# Designing a minibinder against a bacterial DUF5655 domain-containing protein

Target sequence: MADVKAETDKMIANLETATGKPFVEWLTLARSSGLDKHKAVVDWLKVEQGLTHGYANLVAHKTFGSDAGSNADDDLMKAMFAGPKSAMKPVYDRIAAILADLDGVEFAPKKGYVSFRRSKQFGLAQPSTRDRLDLGLVLKGVAPDGRLEAAGSFNAMVSHRVRLASADEVDAHVAAWLRQAWEAA

Starting binder: HITPEQMALIKATYKIIEDIFNDIAYNVKLSEKETEEHRSAFNKIAREWDRLVRQYERQLERENQ

Structure prediction before any mutation:
């Protein structure tokens, strides 16, 4: 009666030992590949990174949270960052990389934004225009501070918004705000 | 005592409520007052959810000790 989590943790540890690379770096690498389908990432990890099928599948699975809803999520992500809004994908990818280091974060794509959940939603990322990604955060009781603006009428489900124009703007301050929102969730 | 099956049902229910509130917030142009009323209404639900999650976590800790 091995715990499914325990078997997964063992496989992760084996991957780390076999490759000398921490699992979080594998997730970051897979996410940075620019590939948006489970099979494409698996194939890329096998061909370009030399992973066995089992390990490549594990990394891809954890990267995308593969389950019955993963193909629909892939389609939503494609549509969300299609056309001119594709310029905002690198901004989103930096946010997602930060969140990948946090325990229990669920990424829930919707038609125009991605919701970030722990036990509950703590933030969302919305490519609002070709030139701006809006990061909404739930930071109850926190005063606005520089780029951390009160959400106002932006979105009732969050308390704050950070307006981001480029991946470089996803910096240590943004990472700290993301972690703070996650801690409260 | 909450069973794992019951907790899964409750969590699925909470996610649906969260999605409905998100859909309103994203798709409906709300005034400042309506935005605050929407935010306040959801915050009440979220607080009750927080209580339930913590109750379940304490139950699991007792059962595993």
């Amino acid at each position: 009666m091995a715990d499914v989590k325990a078997e997964t943790d063992k496989m992760i540890a084996n991957l780390e030992t076999a490759t000398g690379k921490p699992f979080v770096e594998w997730l970051t690498l897979a996410r940075s590949s620019g590939l948006d389908k489970h099979k494409a990432v698996v194939d890329w990890l096998k061909v370009e990174q030399g992973l066995t099928h089992g390990y490549a599948n594990l990394v891809a699975h954890k990267t995308f949270g593969s389950d019955a809803g993963s193909n629909a999520d892939d389609d939503l992500m494609k549509a969300m960052f299609a056309g001119p809004k594709s310029a905002m994908k690198p901004v989103y990818d930096r946010i997602a990389a930060i969140l990948a280091d946090l325990d229990g974060v669920e990424f829930a794509p919707k038609k125009g934004y991605v919701s970030f959940r722990r036990s509950k939603q703590f933030g969302l990322a919305q490519p609002s225009t070709r030139d701006r990604l809006d990061l909404g955060l739930v930071l109850k009781g926190v005063a606005p501070d520089g780029r951390l603006e009160a959400a106002g009428s932006f979105n009732a489900m969050v308390s704050h918004r950070v307006r981001l124009a480029s991946a470089d703007e996803v910096d240590a301050h943004v990472a700290a705000w993301l972690r703070q929102a996650w801690e409260a969730a | 005592h909450i069973t794992p099956e019951q907790m899964a049902l409750i969590k699925a229910t909470y996610k649906i409520i969260e999605d409905i509130f998100n859909d309103i917030a994203y798709n409906v142009k709300l005034s400042e007052k309506e935005t605050e009323e929407h935010r306040s209404a959801f915050n009440k639900i979220a607080r009750e959810w927080d209580r339930l999650v913590r109750q379940y976590e304490r139950q699991l800790e007792r059962e595993n000790q």

All structures and binding outcomes here come from computational prediction, not measurement.

## Design 1

Three binder residues change: aspartate 23 to valine, histidine 38 to asparagine and aspartate 50 to glutamate. On the target, Asp23 grazes Tyr113, His38 rests against Ala156 and Asp50 forms a salt bridge with Lys120.

The result is a large predicted loss. No reliable pose emerges, so the damage cannot be traced to any one substitution.

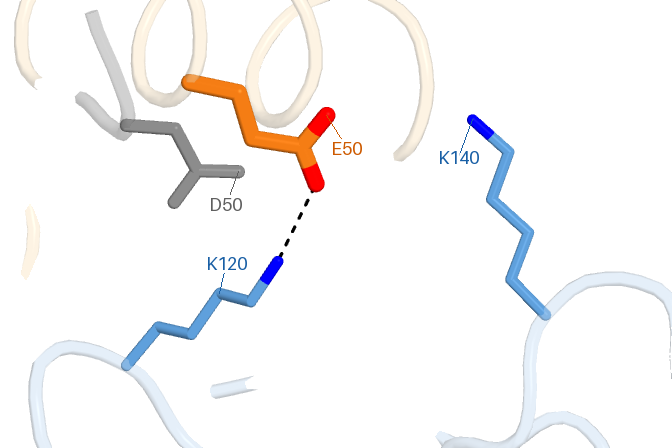
Aspartate 50 to glutamate near target Lys120 and Lys140, with the old side chain gray, the new one orange and target residues blue. These views use one predicted model apiece and draw its polar contacts as dashes; the text follows the consensus of the predictions, so the two can differ.

## Design 2

The substitutions are lysine 15 to serine, arginine 39 to glutamate and phenylalanine 42 to glutamine. Lys15 pairs with target Glu106, Arg39 hydrogen bonds to the target backbone at Gly152, Asn155, Ala156 and Val158, and Phe42 lies against target Met157.

Computed binding goes down sharply. Ser15 and Glu39 hardly reach the target, though Gln42 still meets Met157. Glutamate cannot donate arginine's hydrogen bonds, and glutamine is a less hydrophobic partner for methionine; either could contribute.

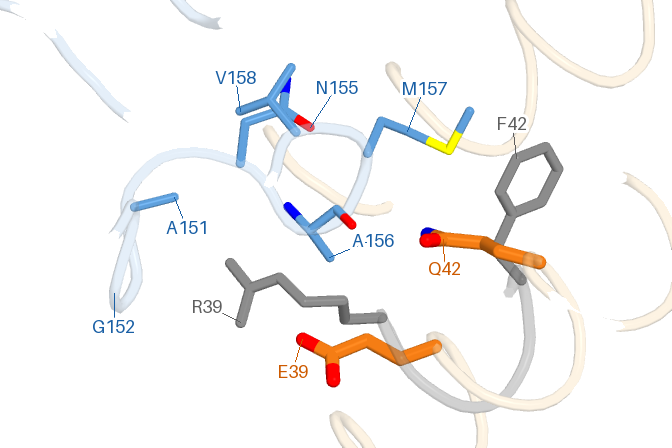
Arginine 39 to glutamate and phenylalanine 42 to glutamine, with target Gly152 and Asn155 through Val158.

## Design 3

This design changes lysine 15 to glycine, tyrosine 26 to phenylalanine and alanine 46 to glutamine. Lys15 has its salt bridge to target Glu106, Tyr26 contacts target Gly112, Tyr113 and Gln126, and Ala46 has no steady partner.

It ranks higher, and all three substitutions enter the parent sequence. In a shifted pose, Phe26 settles among target Tyr113, Leu124, Gln126, Phe154 and Asn155, while Gln46 packs against Lys120. Dropping the hydroxyl may let the ring sit better in this partly hydrophobic pocket, though its effect is not isolated. The Glu106 salt bridge and most of Arg39's contact disappear, so both look dispensable.

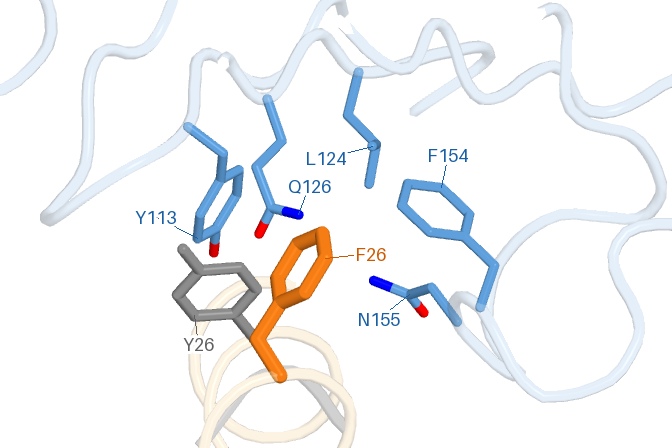
Tyrosine 26 to phenylalanine among target Tyr113, Leu124, Gln126, Phe154 and Asn155.

## Design 4

Next come glutamate 5 to tyrosine, isoleucine 16 to lysine and phenylalanine 21 to methionine. Glu5 touches target Met11, Ile16 has no lasting contact, and Phe21 leans on target Met157.

Predicted binding is essentially unchanged, and the parent sequence stays. Tyr5 and Lys16 find no steady partners. Met21 keeps the Met157 contact, suggesting that a flexible hydrophobic side chain can replace the ring.

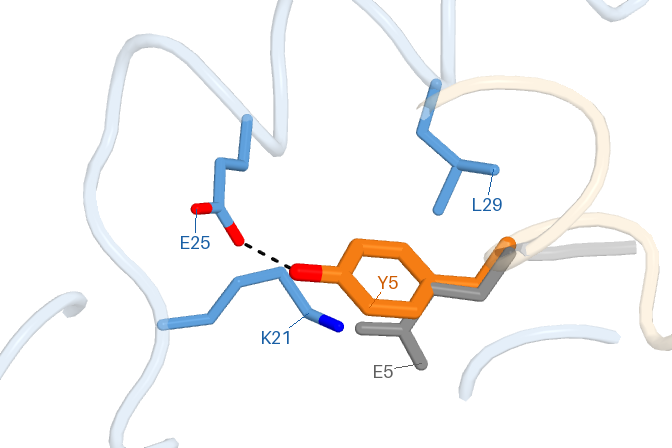
Glutamate 5 to tyrosine, with target Lys21, Glu25 and Leu29.

## Design 5

The only substitution is leucine 9 to valine, where the leucine lies against target Gly54.

The design ranks level with the parent sequence and is not kept. The shorter valine loses that contact, which apparently contributes little.

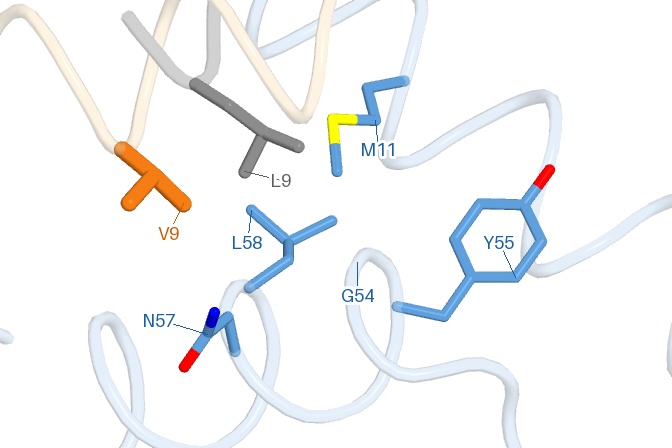
Leucine 9 to valine near target Met11, Gly54 and Leu58.

## Design 6

Here the change is phenylalanine 26 to threonine. The ring occupies the target pocket lined by Tyr113, Leu124, Gln126, Phe154 and Asn155.

This one underperforms in silico. Thr26 touches Tyr113 and hydrogen bonds to Asn155, but no longer reaches Leu124, Gln126 or Phe154. A small polar side chain seems unable to make up for the lost packing, even as binder Thr35 and His38 regain contact with target Ala156.

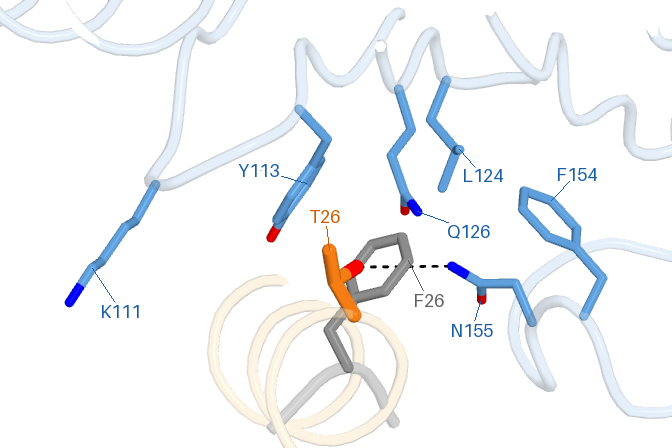
Phenylalanine 26 to threonine beside target Tyr113, Leu124, Phe154 and Asn155.

## Design 7

This design combines lysine 11 to aspartate, phenylalanine 26 to leucine and arginine 39 to tyrosine. Lys11 contacts target Val4, Phe26 fills its pocket, and Arg39 only brushes target Ala156.

It is expected to be a much weaker binder, and no convincing pose is found. Leucine lacks the flat ring that may suit the pocket, but the other substitutions could also be responsible.

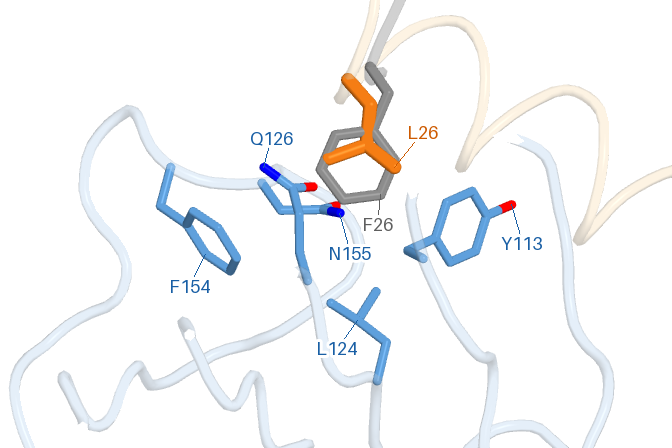
Phenylalanine 26 to leucine, with target Tyr113, Leu124, Gln126, Phe154 and Asn155.

## Design 8

The substitution is tryptophan 49 to phenylalanine. Trp49 hydrogen bonds to the backbone of target Ser119.

Computed binding drops steeply. Phe49 makes only glancing contact with Ser119 and Lys120. It is smaller and has no counterpart to the indole NH, so the missing hydrogen bond is a likely cause.

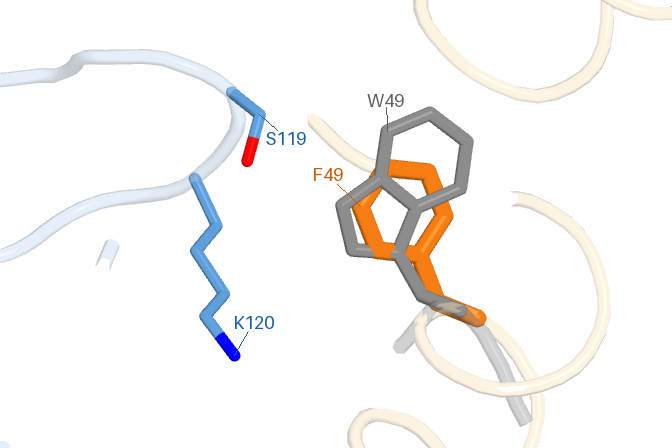
Tryptophan 49 to phenylalanine next to target Ser119 and Lys120.

## Design 9

The changes are tyrosine 14 to phenylalanine, arginine 39 to isoleucine and tryptophan 49 to tyrosine. On the target, Tyr14 packs against Lys120, Arg39 skims Ala156 and Trp49 bonds to the Ser119 backbone.

Together they give a predicted gain and join the parent sequence. The pose shifts, with Phe14 still on Lys120 and Ile39 making a hydrophobic contact with Ala156. Tyr49 both packs against Ser119 and hydrogen bonds to its backbone, so its hydroxyl apparently supplies the donor that phenylalanine lacks. Which substitution drives the gain is unresolved.

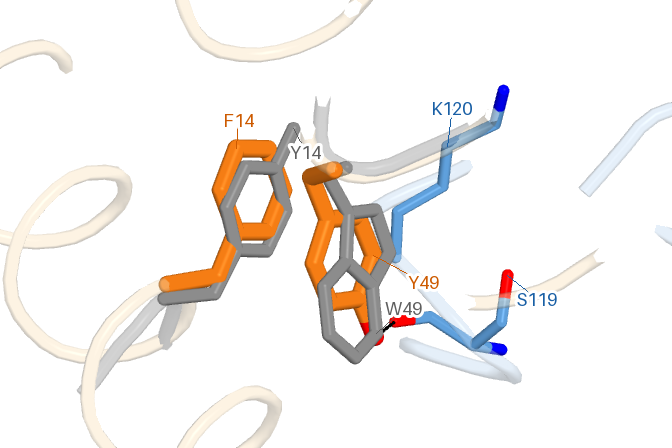
Tryptophan 49 to tyrosine and tyrosine 14 to phenylalanine, with target Ser119 and Lys120.

## Design 10

This design takes glycine 15 to lysine, phenylalanine 26 to histidine and glutamine 46 to aspartate. Gly15 scarcely touches target Arg117, Phe26 sits in the pocket, and Gln46 lies along target Lys120.

It ranks far lower, despite new salt bridges from Lys15 to target Glu106 and from Asp46 to target Lys120 and Lys140. His26 hydrogen bonds to Gln126 and Asn155 but leaves Leu124 and Phe154, and binder Glu18 and Asp19 lose some packing. Exposed salt bridges may be poor compensation for those losses.

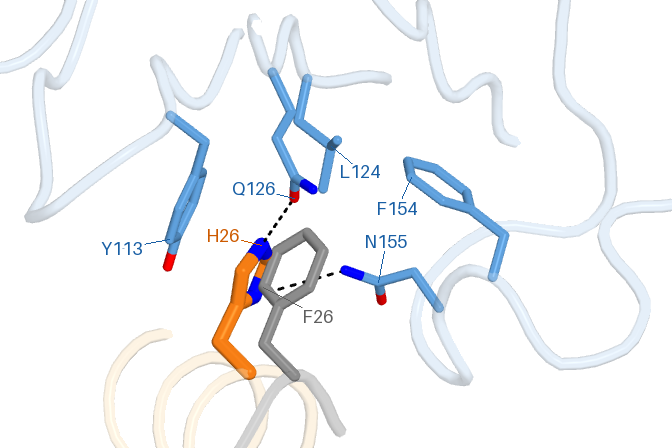
Phenylalanine 26 to histidine amid target Tyr113, Leu124, Gln126, Phe154 and Asn155.

## Design 11

A single substitution, phenylalanine 14 to isoleucine, replaces the ring that rests on target Lys120.

The predicted loss is large, leaving no trustworthy pose. Tyrosine and phenylalanine both pack here, so the lysine's long side chain probably favors a flat aromatic face over a short, branched partner.

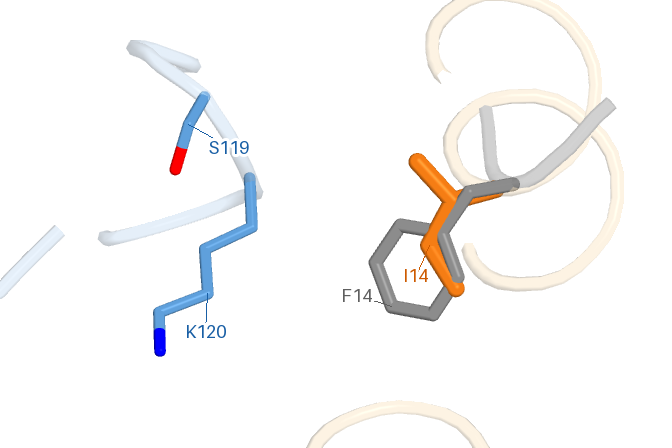
Phenylalanine 14 to isoleucine near target Ser119 and Lys120.

## Design 12

The substitutions are glutamate 18 to leucine, aspartate 19 to tyrosine and glutamine 46 to methionine. Glu18 pairs with target Arg117 and hydrogen bonds to the Gln121 backbone, Asp19 forms salt bridges with target Lys110 and Arg117, and Gln46 contacts target Lys120.

The design badly underperforms in silico, and its pose cannot be placed with confidence. Removing both acids opposite a positively charged patch is a plausible cause, though neither is tested alone.

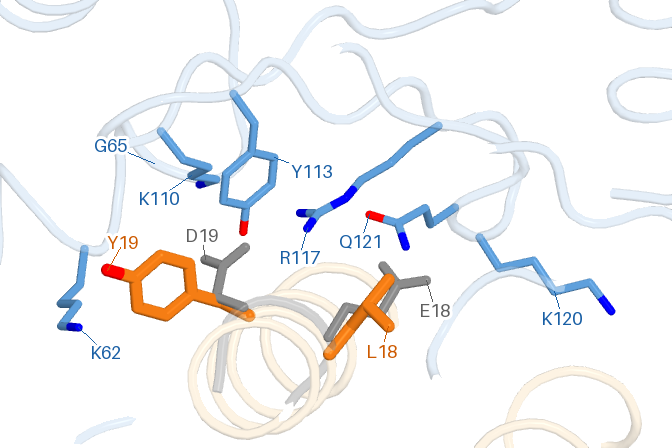
Glutamate 18 to leucine and aspartate 19 to tyrosine, with target Lys110, Arg117, Lys120 and Gln121.

## Design 13

Here we have lysine 11 to glutamine, tyrosine 49 to phenylalanine and aspartate 50 to glutamine. Lys11 and Tyr49 hydrogen bond to the target backbone at Arg118 and Ser119 respectively, while Asp50 pairs with target Lys120.

Computed binding goes down a long way. The pose moves, and all three new residues make only marginal contact. Losing these polar links probably releases the target loop, consistent with Phe49 in design 8.

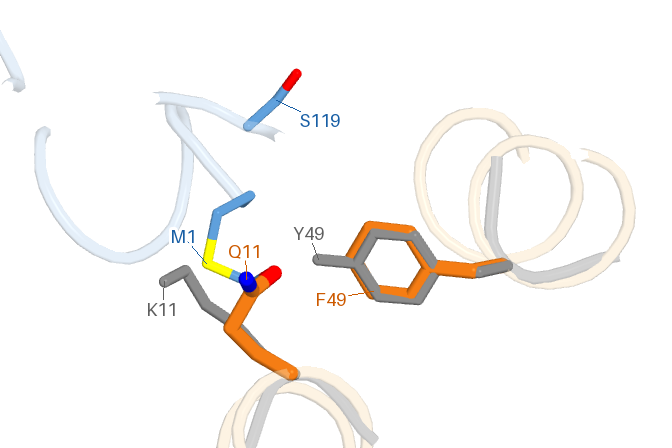
Lysine 11 to glutamine and tyrosine 49 to phenylalanine, with target Met1 and Ser119.

## Design 14

This design changes only phenylalanine 26 to lysine, replacing the ring that contacts target Tyr113, Leu124, Gln126, Phe154 and Asn155.

A weaker binder is expected. The pose shifts and Lys26 lies against target Gly112 and Tyr113, away from Leu124 and Phe154. Its charge probably suits the pocket poorly.

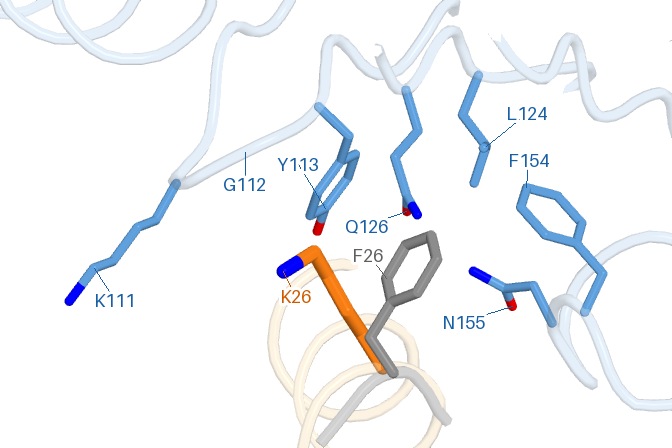
Phenylalanine 26 to lysine, with target Gly112, Tyr113, Leu124 and Phe154.

## Design 15

The changes are glycine 15 to tyrosine, aspartate 19 to tryptophan and aspartate 23 to glutamate. Gly15 just reaches target Arg117, Asp19 pairs with target Lys110 and Arg117, and Asp23 has no steady contact.

The design ranks lower. On the target, Tyr15 packs against Ala108 and Arg117 and hydrogen bonds to Lys110, Trp19 rests on Lys110, and Glu23 bonds to Tyr113. However, Asp19's salt bridges are gone, and the shifted pose costs binder Lys11 its hydrogen bond and Glu18 some packing. The added bulk may displace more useful interactions than it creates.

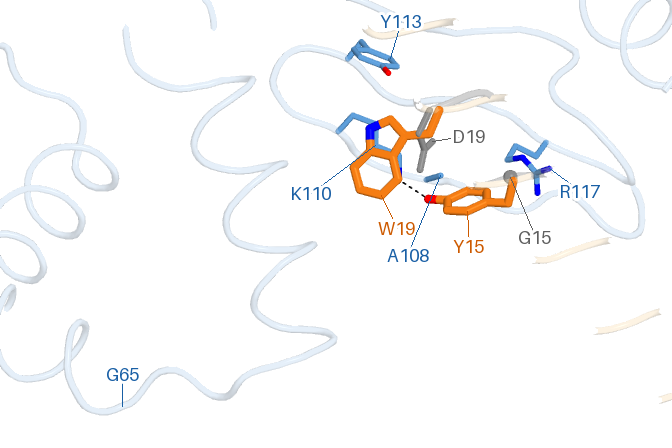
Aspartate 19 to tryptophan and glycine 15 to tyrosine near target Ala108, Lys110 and Arg117.

## Design 16

The substitution is alanine 25 to histidine, at a position touching target Asn155.

It outperforms the parent sequence in silico and takes its place. His25 extends across target Asn155, Ala156 and Met157, so the ring probably helps by covering loop surface that alanine cannot reach. Binder Asn22 gives up its Met157 contact but gains a backbone hydrogen bond with target Asn155, and binder Asp23 now bonds to target Tyr113.

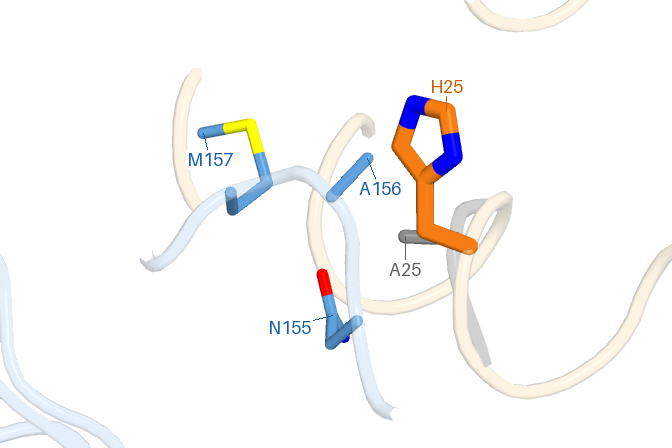
Alanine 25 to histidine beside target Asn155, Ala156 and Met157.

## Design 17

Next is arginine 47 to lysine, on the binder's second helix, where the arginine has no stable target contact.

Computed binding holds about steady, and Arg47 stays. Lysine keeps the charge and likewise finds no partner.

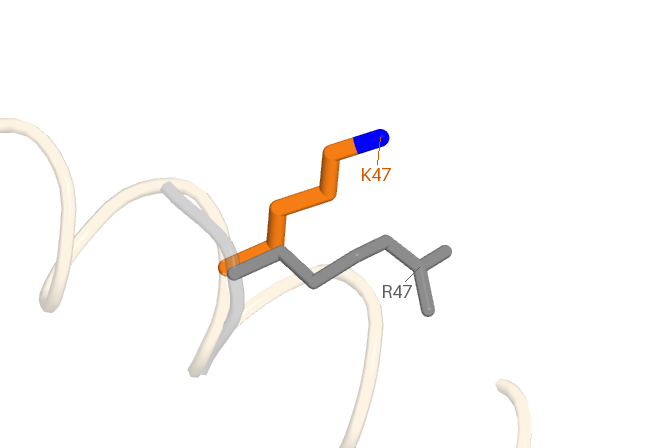
Arginine 47 to lysine, with no target residue near enough to show.

## Design 18

This design swaps glutamate 57 to aspartate, also on the second helix and without a lasting target contact.

There is no clear predicted change, so Glu57 remains. Asp57 also stays off the interface, where side-chain length presumably matters little.

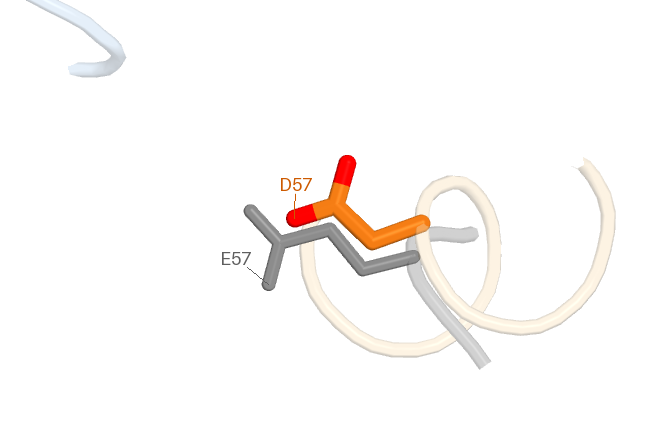
Glutamate 57 to aspartate, too far from the target for any of its residues to appear.

## What this target wants

The best design is design 16, which also carries the substitutions from designs 3 and 9. It ranks far higher than the starting binder, with a confidently predicted interface.

Final sequence: HITPEQMALIKATFGIIEDIFNDIHFNVKLSEKETEEHISAFNKIQREYDRLVRQYERQLERENQ

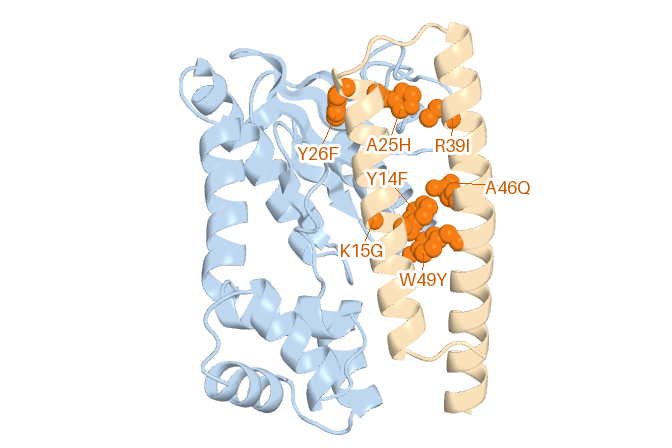
The final complex, with the target pale blue, the binder pale orange and side chains that differ from the start as orange spheres.

The predictions favor phenylalanine at binder position 26, in the target pocket around Tyr113, Leu124 and Phe154; threonine and lysine each do worse there. Beside it, binder His25 covers the target's Asn155 to Met157 loop, supported by hydrophobic side chains at binder positions 21, 39 and 42. Binder Asn22 adds hydrogen bonds to target Tyr113 and Gln121.

At the target's Arg118 to Gln121 loop, the models prefer an aromatic ring at binder position 14 and an aromatic hydrogen bond donor, tyrosine or tryptophan, at 49. Isoleucine at 14 and phenylalanine at 49 each bring a large predicted loss. Binder Lys11 and Gln46 also contact this loop.

The predictions also favor keeping binder Glu18, Asp19 and Asp50 opposite target Lys110, Arg117 and Lys120, and leaving position 15 small, although that evidence comes from combined substitutions. The changes tried at positions 5, 9, 16, 47 and 57 make little computed difference. Avoid trading pocket packing or backbone hydrogen bonds for extra surface salt bridges or bulk.